# Designing a nanobody against YbeY

The nanobody covers a surface of strands, helices and loops on YbeY, a bacterial endoribonuclease from Pseudomonadota. All structures and binding changes here come from computation, not experiment.

Target: MHLILNNFKSSKFIKLSKAEILNIVEEVLKTVEYKFTKNHQLNLSFVSSEEMKLLNKTYRNKDKPTNVLSFEMPKNFPVGDEKTLIGEIALCEEIIYEESKKYKKIFENRLKHMIIHGLLHLIGFDHVNKDEGNKMESVEKKIMKSISAGDPY

Starting nanobody: QVQLQESGGGLVQAGGSLRLSCAASGNIDGIYLMGWYRQAPGKERELVASIMRLGSAMYADSVKGRFTISRDNAKNTVYLQMNSLKPEDTAVYYCAAAVVKPDKDSGRIKIDATYWGQGTQVTVSS

The two are predicted to dock like this:
Amino acid sequence: MHLILNNFKSSKFIKLSKAEILNIVEEVLKTVEYKFTKNHQLNLSFVSSEEMKLLNKTYRNKDKPTNVLSFEMPKNFPVGDEKTLIGEIALCEEIIYEESKKYKKIFENRLKHMIIHGLLHLIGFDHVNKDEGNKMESVEKKIMKSISAGDPY
Amino acid sequence: QVQLQESGGGLVQAGGSLRLSCAASGNIDGIYLMGWYRQAPGKERELVASIMRLGSAMYADSVKGRFTISRDNAKNTVYLQMNSLKPEDTAVYYCAAAVVKPDKDSGRIKIDATYWGQGTQVTVSS
């Protein structure tokens, strides 16, 4: 599959390589038995707190920054080609860094968790009710353990 | 309402370059995706390139490596840089934009409306 990273090299805190992020993404997809090919694409964009605040206001009607936002392909946009774009994930490294300090997590492990969390949202997991939330958290813990990134909860 | 105004089309010899522009105006805050489509005589409209709100781009296989889509947020304008043009690139090129509504509870996106430009002719002579 193709992993696209935007604003990655302007990061202040990220020590992960593109290859490491791709391995995490593929581990998520394999764990949940999501079939993918070399033609599948996922885009990750690293954004400032100011940009994340604007995105969160525009698309969630919440006038504050957040750690991660997931953006699926709109189903009725006339794309013409049946490309397999899984979606787009916005990550705010500043907020993730602040959260890692607040929750006493290693920054890279918090970042890995947010990538996993955002990707699970794109492929249909949700926190709308307790049962869906417990299932999503269980899958997140399993994946985090498999990549030796600690317990996210 | 969103209005899309295309420019930059014209006549060019094979191997040449053109840069298309599409300026968006009106209620542009909710624009989520923008793209370029083309339609040659006797053919169906096809995707050329699209760009998501965060700058992620998709391309038709026929234009990969030759065309680049980009976005200038300050000008609310999307560009298509077309290099190494071929006669088979001859078509009317249309700009399109998808506007979405906020969803407070999930990452699910609802398109509110899709807007199209009037098109700009690109003709590549041999």

Numbering runs sequentially along each chain rather than following an antibody scheme. Changes are always to the nanobody, and each mutant is built on and compared with the baseline, the best design so far.

## 1. Positions 54 and 59

What happens with arginine in place of Leu54 (CDR2) and glutamine in place of Tyr59 (CDR2)?

The mutant is predicted to bind far worse. Baseline Leu54 nestles among the target's Ser45, Leu55, Phe71, Glu88 and Ala90, while nanobody Tyr59 has no lasting contact. A long, charged arginine may fit this partly hydrophobic site poorly, but the mutant cannot be placed reliably and the two changes are not separated.

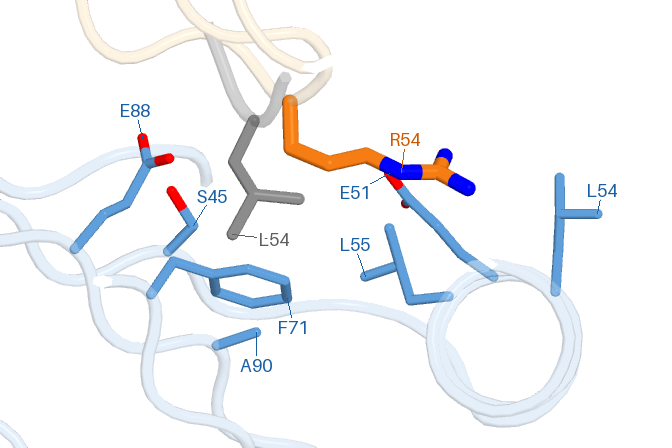
Arginine (orange) in place of Leu54 (gray), laid onto the baseline pose near target Leu55, Phe71 and Glu88 (blue). Here and below, any dashes link polar atoms that lie close in one sampled model; only those that persist from model to model count as bonds in the text.

## 2. Positions 32 and 106

How does phenylalanine in place of Tyr32 (CDR1) fare, with isoleucine in place of Ser106 (CDR3)?

Predicted binding is essentially unchanged, and the baseline stays. Phe32 still lies against target Tyr59 and Phe71, but loses Pro74 and, lacking a hydroxyl, the hydrogen bond to the Glu72 backbone. Ile106 rests on target Arg60 and His121, whereas serine hardly reaches the target. Gains and losses may cancel.

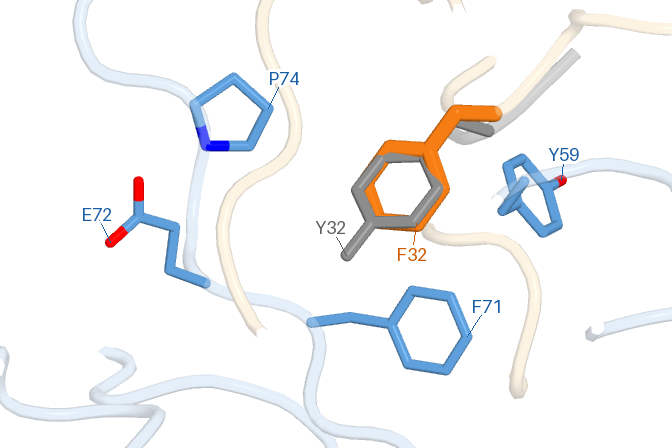
Phenylalanine in place of Tyr32, with target Tyr59, Phe71, Glu72 and Pro74.

## 3. Positions 54 and 109

What about glutamine in place of Leu54 and glycine in place of Ile109 (CDR3)?

This pair is predicted to bind worse. Gln54 keeps target Ser45 and Glu88 but loses the nonpolar Leu55, Phe71 and Ala90. The backbone hydrogen bond at 109 shifts from target Glu72 to Ser70. Lost hydrophobic packing is a plausible cause, though glycine may also loosen the loop.

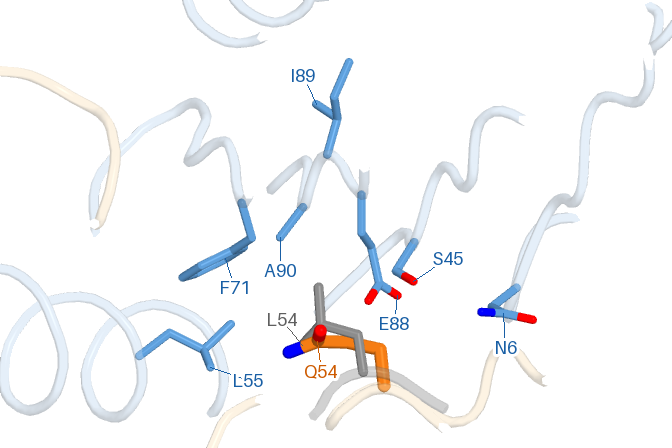
Glutamine in place of Leu54, with target Ser45, Leu55, Phe71, Glu88 and Ala90.

## 4. Positions 32 and 107

What follows from isoleucine in place of Tyr32 and proline in place of Gly107 (CDR3)?

The mutant is predicted to bind better and becomes the baseline. Ile32 retains target Tyr59 and Phe71, giving up Glu72 and Pro74. Glycine only grazes target Ser70, whereas Pro107 leans on Asp126, and nanobody Lys104 gains a backbone hydrogen bond to target Arg60. Proline may steady the loop, but either change could be responsible.

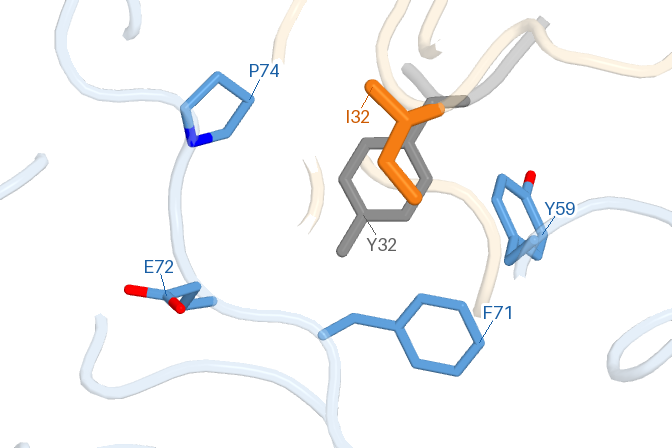
Isoleucine in place of Tyr32, with target Tyr59, Phe71 and Pro74.

## 5. Position 104

What does leucine in place of Lys104 (CDR3) do?

It is predicted to bind worse. Leucine touches target Asn61, but the backbone bond to Arg60 and the contact with Lys62 disappear. A hydrophobic side chain beside these polar residues may shift the loop unfavorably.

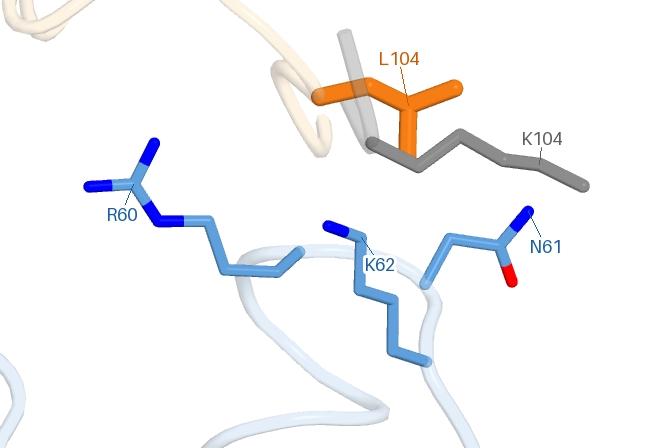
Leucine in place of Lys104, with target Arg60, Asn61 and Lys62.

## 6. Positions 53 and 111

How do leucine in place of Arg53 (CDR2) and phenylalanine in place of Ile111 (CDR3) compare?

Together they are predicted to bind better, and both are carried forward. Leu53 keeps arginine's contacts with target Leu55, Tyr59 and Glu88 and adds Phe71, a largely nonpolar setting that should suit leucine. Phe111 stays on target Pro74 and gains a backbone hydrogen bond to Glu72. Their separate shares are unknown.

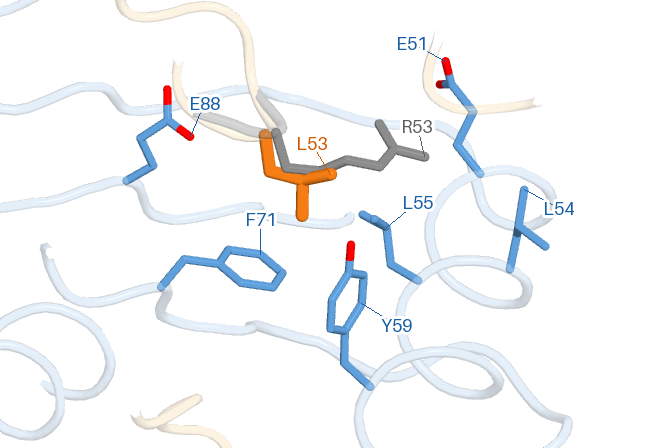
Leucine in place of Arg53, with target Leu55, Tyr59, Phe71 and Glu88.

## 7. Positions 56 and 104

What comes of asparagine in place of Ser56 (CDR2) and glutamate in place of Lys104?

The result is predicted to bind worse. Ser56 hydrogen-bonds to target Asn43 and Glu88, also bonds to Glu88 through its backbone, and sits against Leu85. Of those bonds, Asn56 retains just one, to Glu88. Glu104 preserves the baseline's backbone bonds to target Arg60 and Lys62 and adds a bond to Asn61, so suspicion falls on position 56.

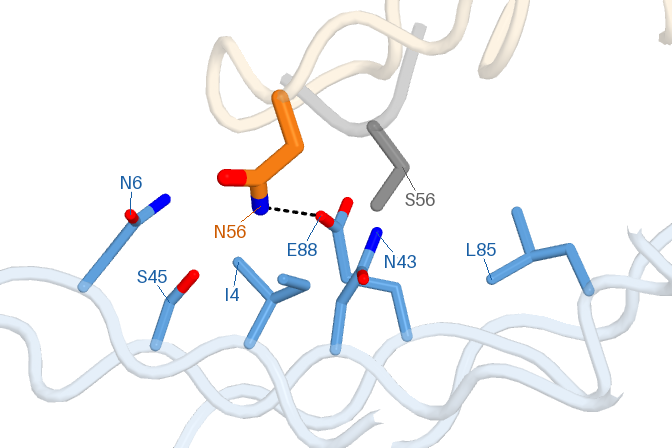
Asparagine in place of Ser56, with target Asn43, Leu85 and Glu88.

## 8. Positions 56 and 103

What if asparagine in place of Ser56 comes with asparagine in place of Asp103 (CDR3)?

This mutant is also predicted to bind worse. Asn56 bonds to target Ser45 and Glu88 but leaves Asn43 and Leu85, and nanobody Met52 loses target Phe71. The backbone bond at 103 moves from target Arg60 to Tyr59. The larger residue at 56 may unsettle CDR2.

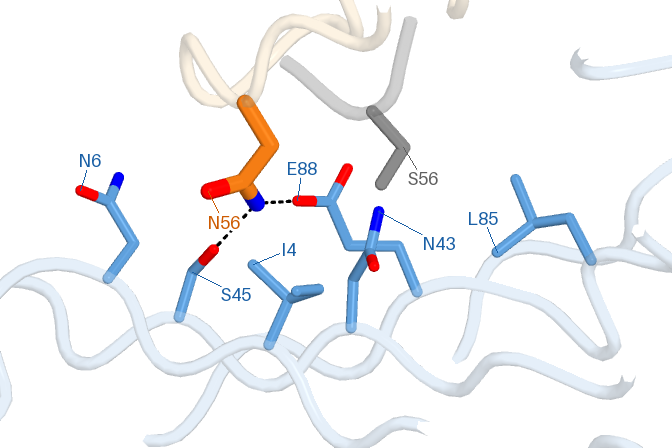
Asparagine in place of Ser56, with target Asn6, Asn43, Ser45 and Glu88.

## 9. Position 108

What is the effect of tyrosine in place of Arg108 (CDR3)?

Tyrosine is predicted to bind better and joins the baseline. Arginine contacts target His121 and forms a salt bridge with Asp126. Tyr108 instead spreads across Ser70, Glu72, His121, Leu122 and Phe125, hydrogen-bonding to Glu72. A closer fit to this mixed polar and nonpolar patch apparently outweighs the salt bridge.

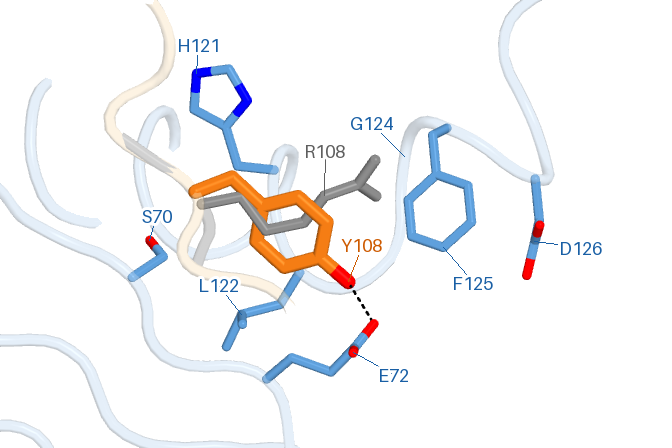
Tyrosine in place of Arg108, with target Glu72, His121, Leu122, Phe125 and Asp126.

## 10. Positions 33 and 108

What about methionine in place of Leu33 (CDR1) and asparagine in place of Tyr108?

Predicted binding stays about level, so neither is adopted. Met33 covers the same target residues as leucine: Met73, Pro74 and Phe77. Asn108 gives up target Leu122 and Phe125 but hydrogen-bonds to Ser70, Glu72 and the His121 backbone. Polar bonds may compensate for the missing ring.

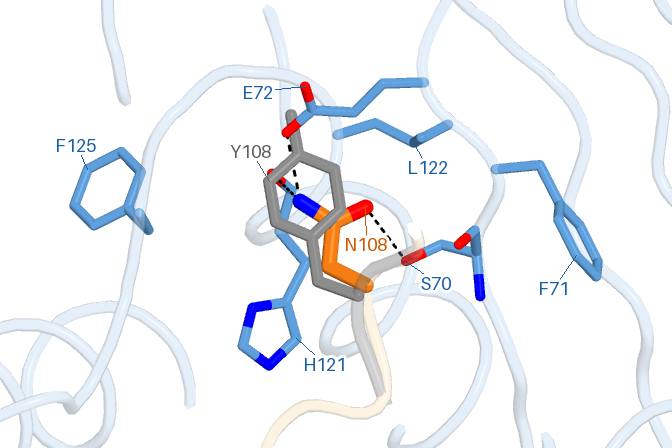
Asparagine in place of Tyr108, with target Ser70, Glu72 and His121.

## 11. Position 56

What does asparagine in place of Ser56 do alone?

By itself it is predicted to bind worse. Serine's bonds to target Asn43 and Glu88 vanish, leaving only a contact with Asn6, and nanobody Leu53 loses its backbone bond to Glu88. The site seems to need serine's small size as well as its polarity.

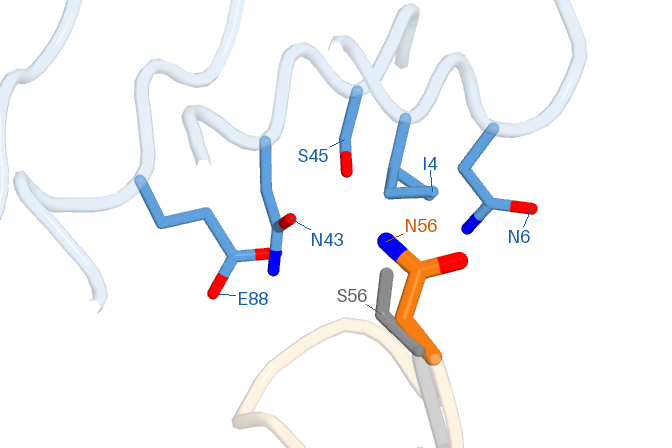
Asparagine in place of Ser56, with the baseline laid onto the new pose near target Asn6, Asn43 and Glu88.

## 12. Positions 29 and 56

How do glutamate in place of Asp29 (CDR1) and lysine in place of Ser56 fare?

They are predicted to bind worse. Both acids at 29 merely brush the target around Thr58. Lys56 scarcely reaches target Asn6 and makes none of serine's bonds, while nanobody Met52 loses target Phe71 and Met73. Bulk at 56 is the likelier cause.

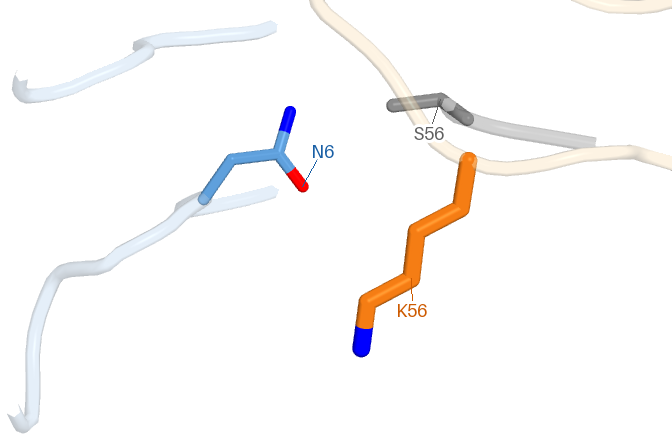
Lysine in place of Ser56, with the baseline laid onto the new pose near target Asn6.

## 13. Position 104

What does glutamate in place of Lys104 do alone?

It makes little predicted difference, and lysine stays. Both residues touch target Asn61 and bond through their backbone to Arg60 and Lys62, which may explain why reversing the charge is tolerated.

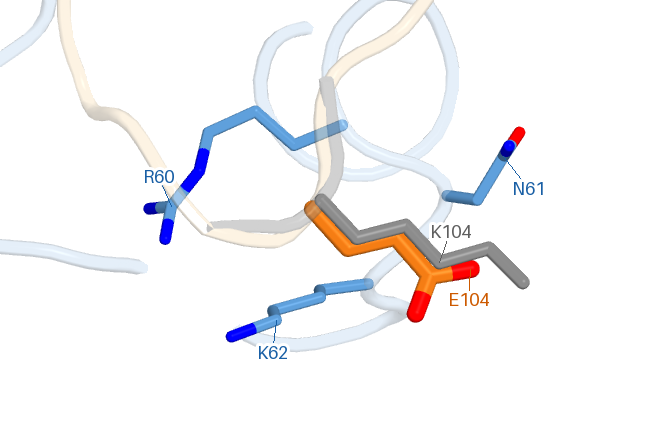
Glutamate in place of Lys104, with target Arg60, Asn61 and Lys62.

## 14. Positions 103 and 111

What follows from glutamate in place of Asp103 and asparagine in place of Phe111?

The mutant is predicted to bind worse. Neither new residue holds a contact. Asp103 has little to lose, only skimming target Tyr59 and Arg60, but Phe111 gives up target Pro74 and its backbone bond to Glu72. Nanobody Ile109 also loses its Glu72 bond, suggesting that the hydrophobic residue at 111 helps anchor this stretch.

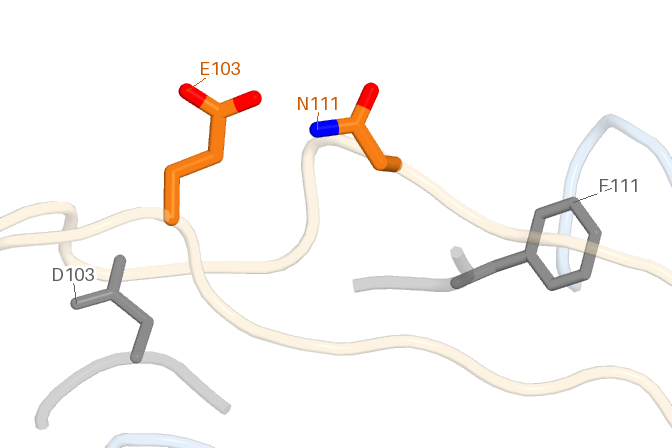
Asparagine in place of Phe111 and glutamate in place of Asp103, with the baseline laid onto the new pose and no target residue close enough to draw.

## 15. Positions 56 and 104

On the present baseline, what happens with asparagine in place of Ser56 and glutamate in place of Lys104?

The pair is predicted to bind far worse. Asn56 keeps one bond to target Glu88 but loses the Asn43 bond, and nanobody Gly55 loses its backbone bond to Glu88. Glu104 retains lysine's contacts and adds a bond to target Asn61. The single changes point to position 56, though the contacts do not explain the size of the drop.

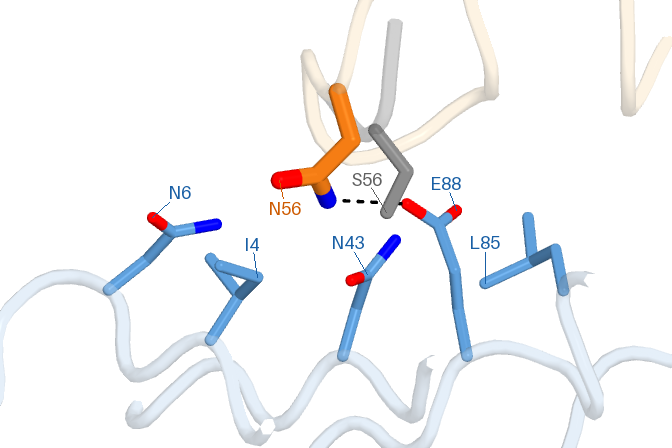
Asparagine in place of Ser56, with target Asn43, Leu85 and Glu88.

## The resulting design

Mutant 9 is the best overall and is predicted to bind far better than the start. It carries Ile32, Leu53, Pro107, Tyr108 and Phe111.

Final nanobody: QVQLQESGGGLVQAGGSLRLSCAASGNIDGIILMGWYRQAPGKERELVASIMLLGSAMYADSVKGRFTISRDNAKNTVYLQMNSLKPEDTAVYYCAAAVVKPDKDSPYIKFDATYWGQGTQVTVSS

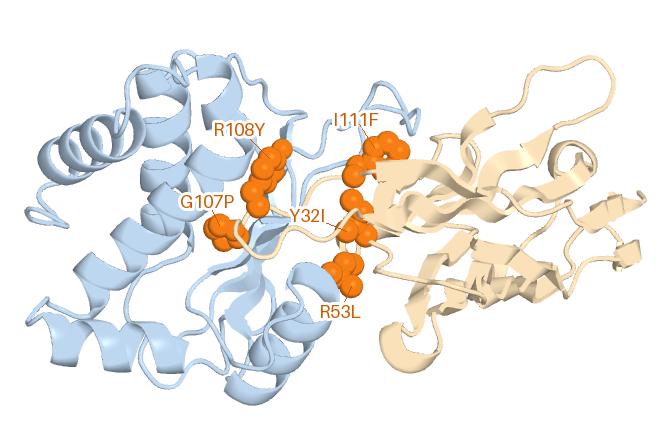
The final complex, with the target pale blue, the nanobody pale orange and the changed side chains as orange spheres.

## What this target wants

The predictions favor hydrophobic side chains at nanobody positions 32, 33, 53, 54 and 111, covering target Leu55, Tyr59, Phe71, Met73, Pro74 and Phe77. Much of that evidence comes from paired changes, as does the support for proline at 107.

They also favor a small serine at 56, bonded to target Asn43 and Glu88, and a neutral residue at 108 that fits between target Glu72 and His121. Tyrosine serves there, and asparagine appears comparable. Position 104 accepts either charge, with its backbone bonded to target Arg60 and Lys62.

The predictions argue against larger residues at 56 and leucine at 104 and, less conclusively, against polar residues at 54 and 111.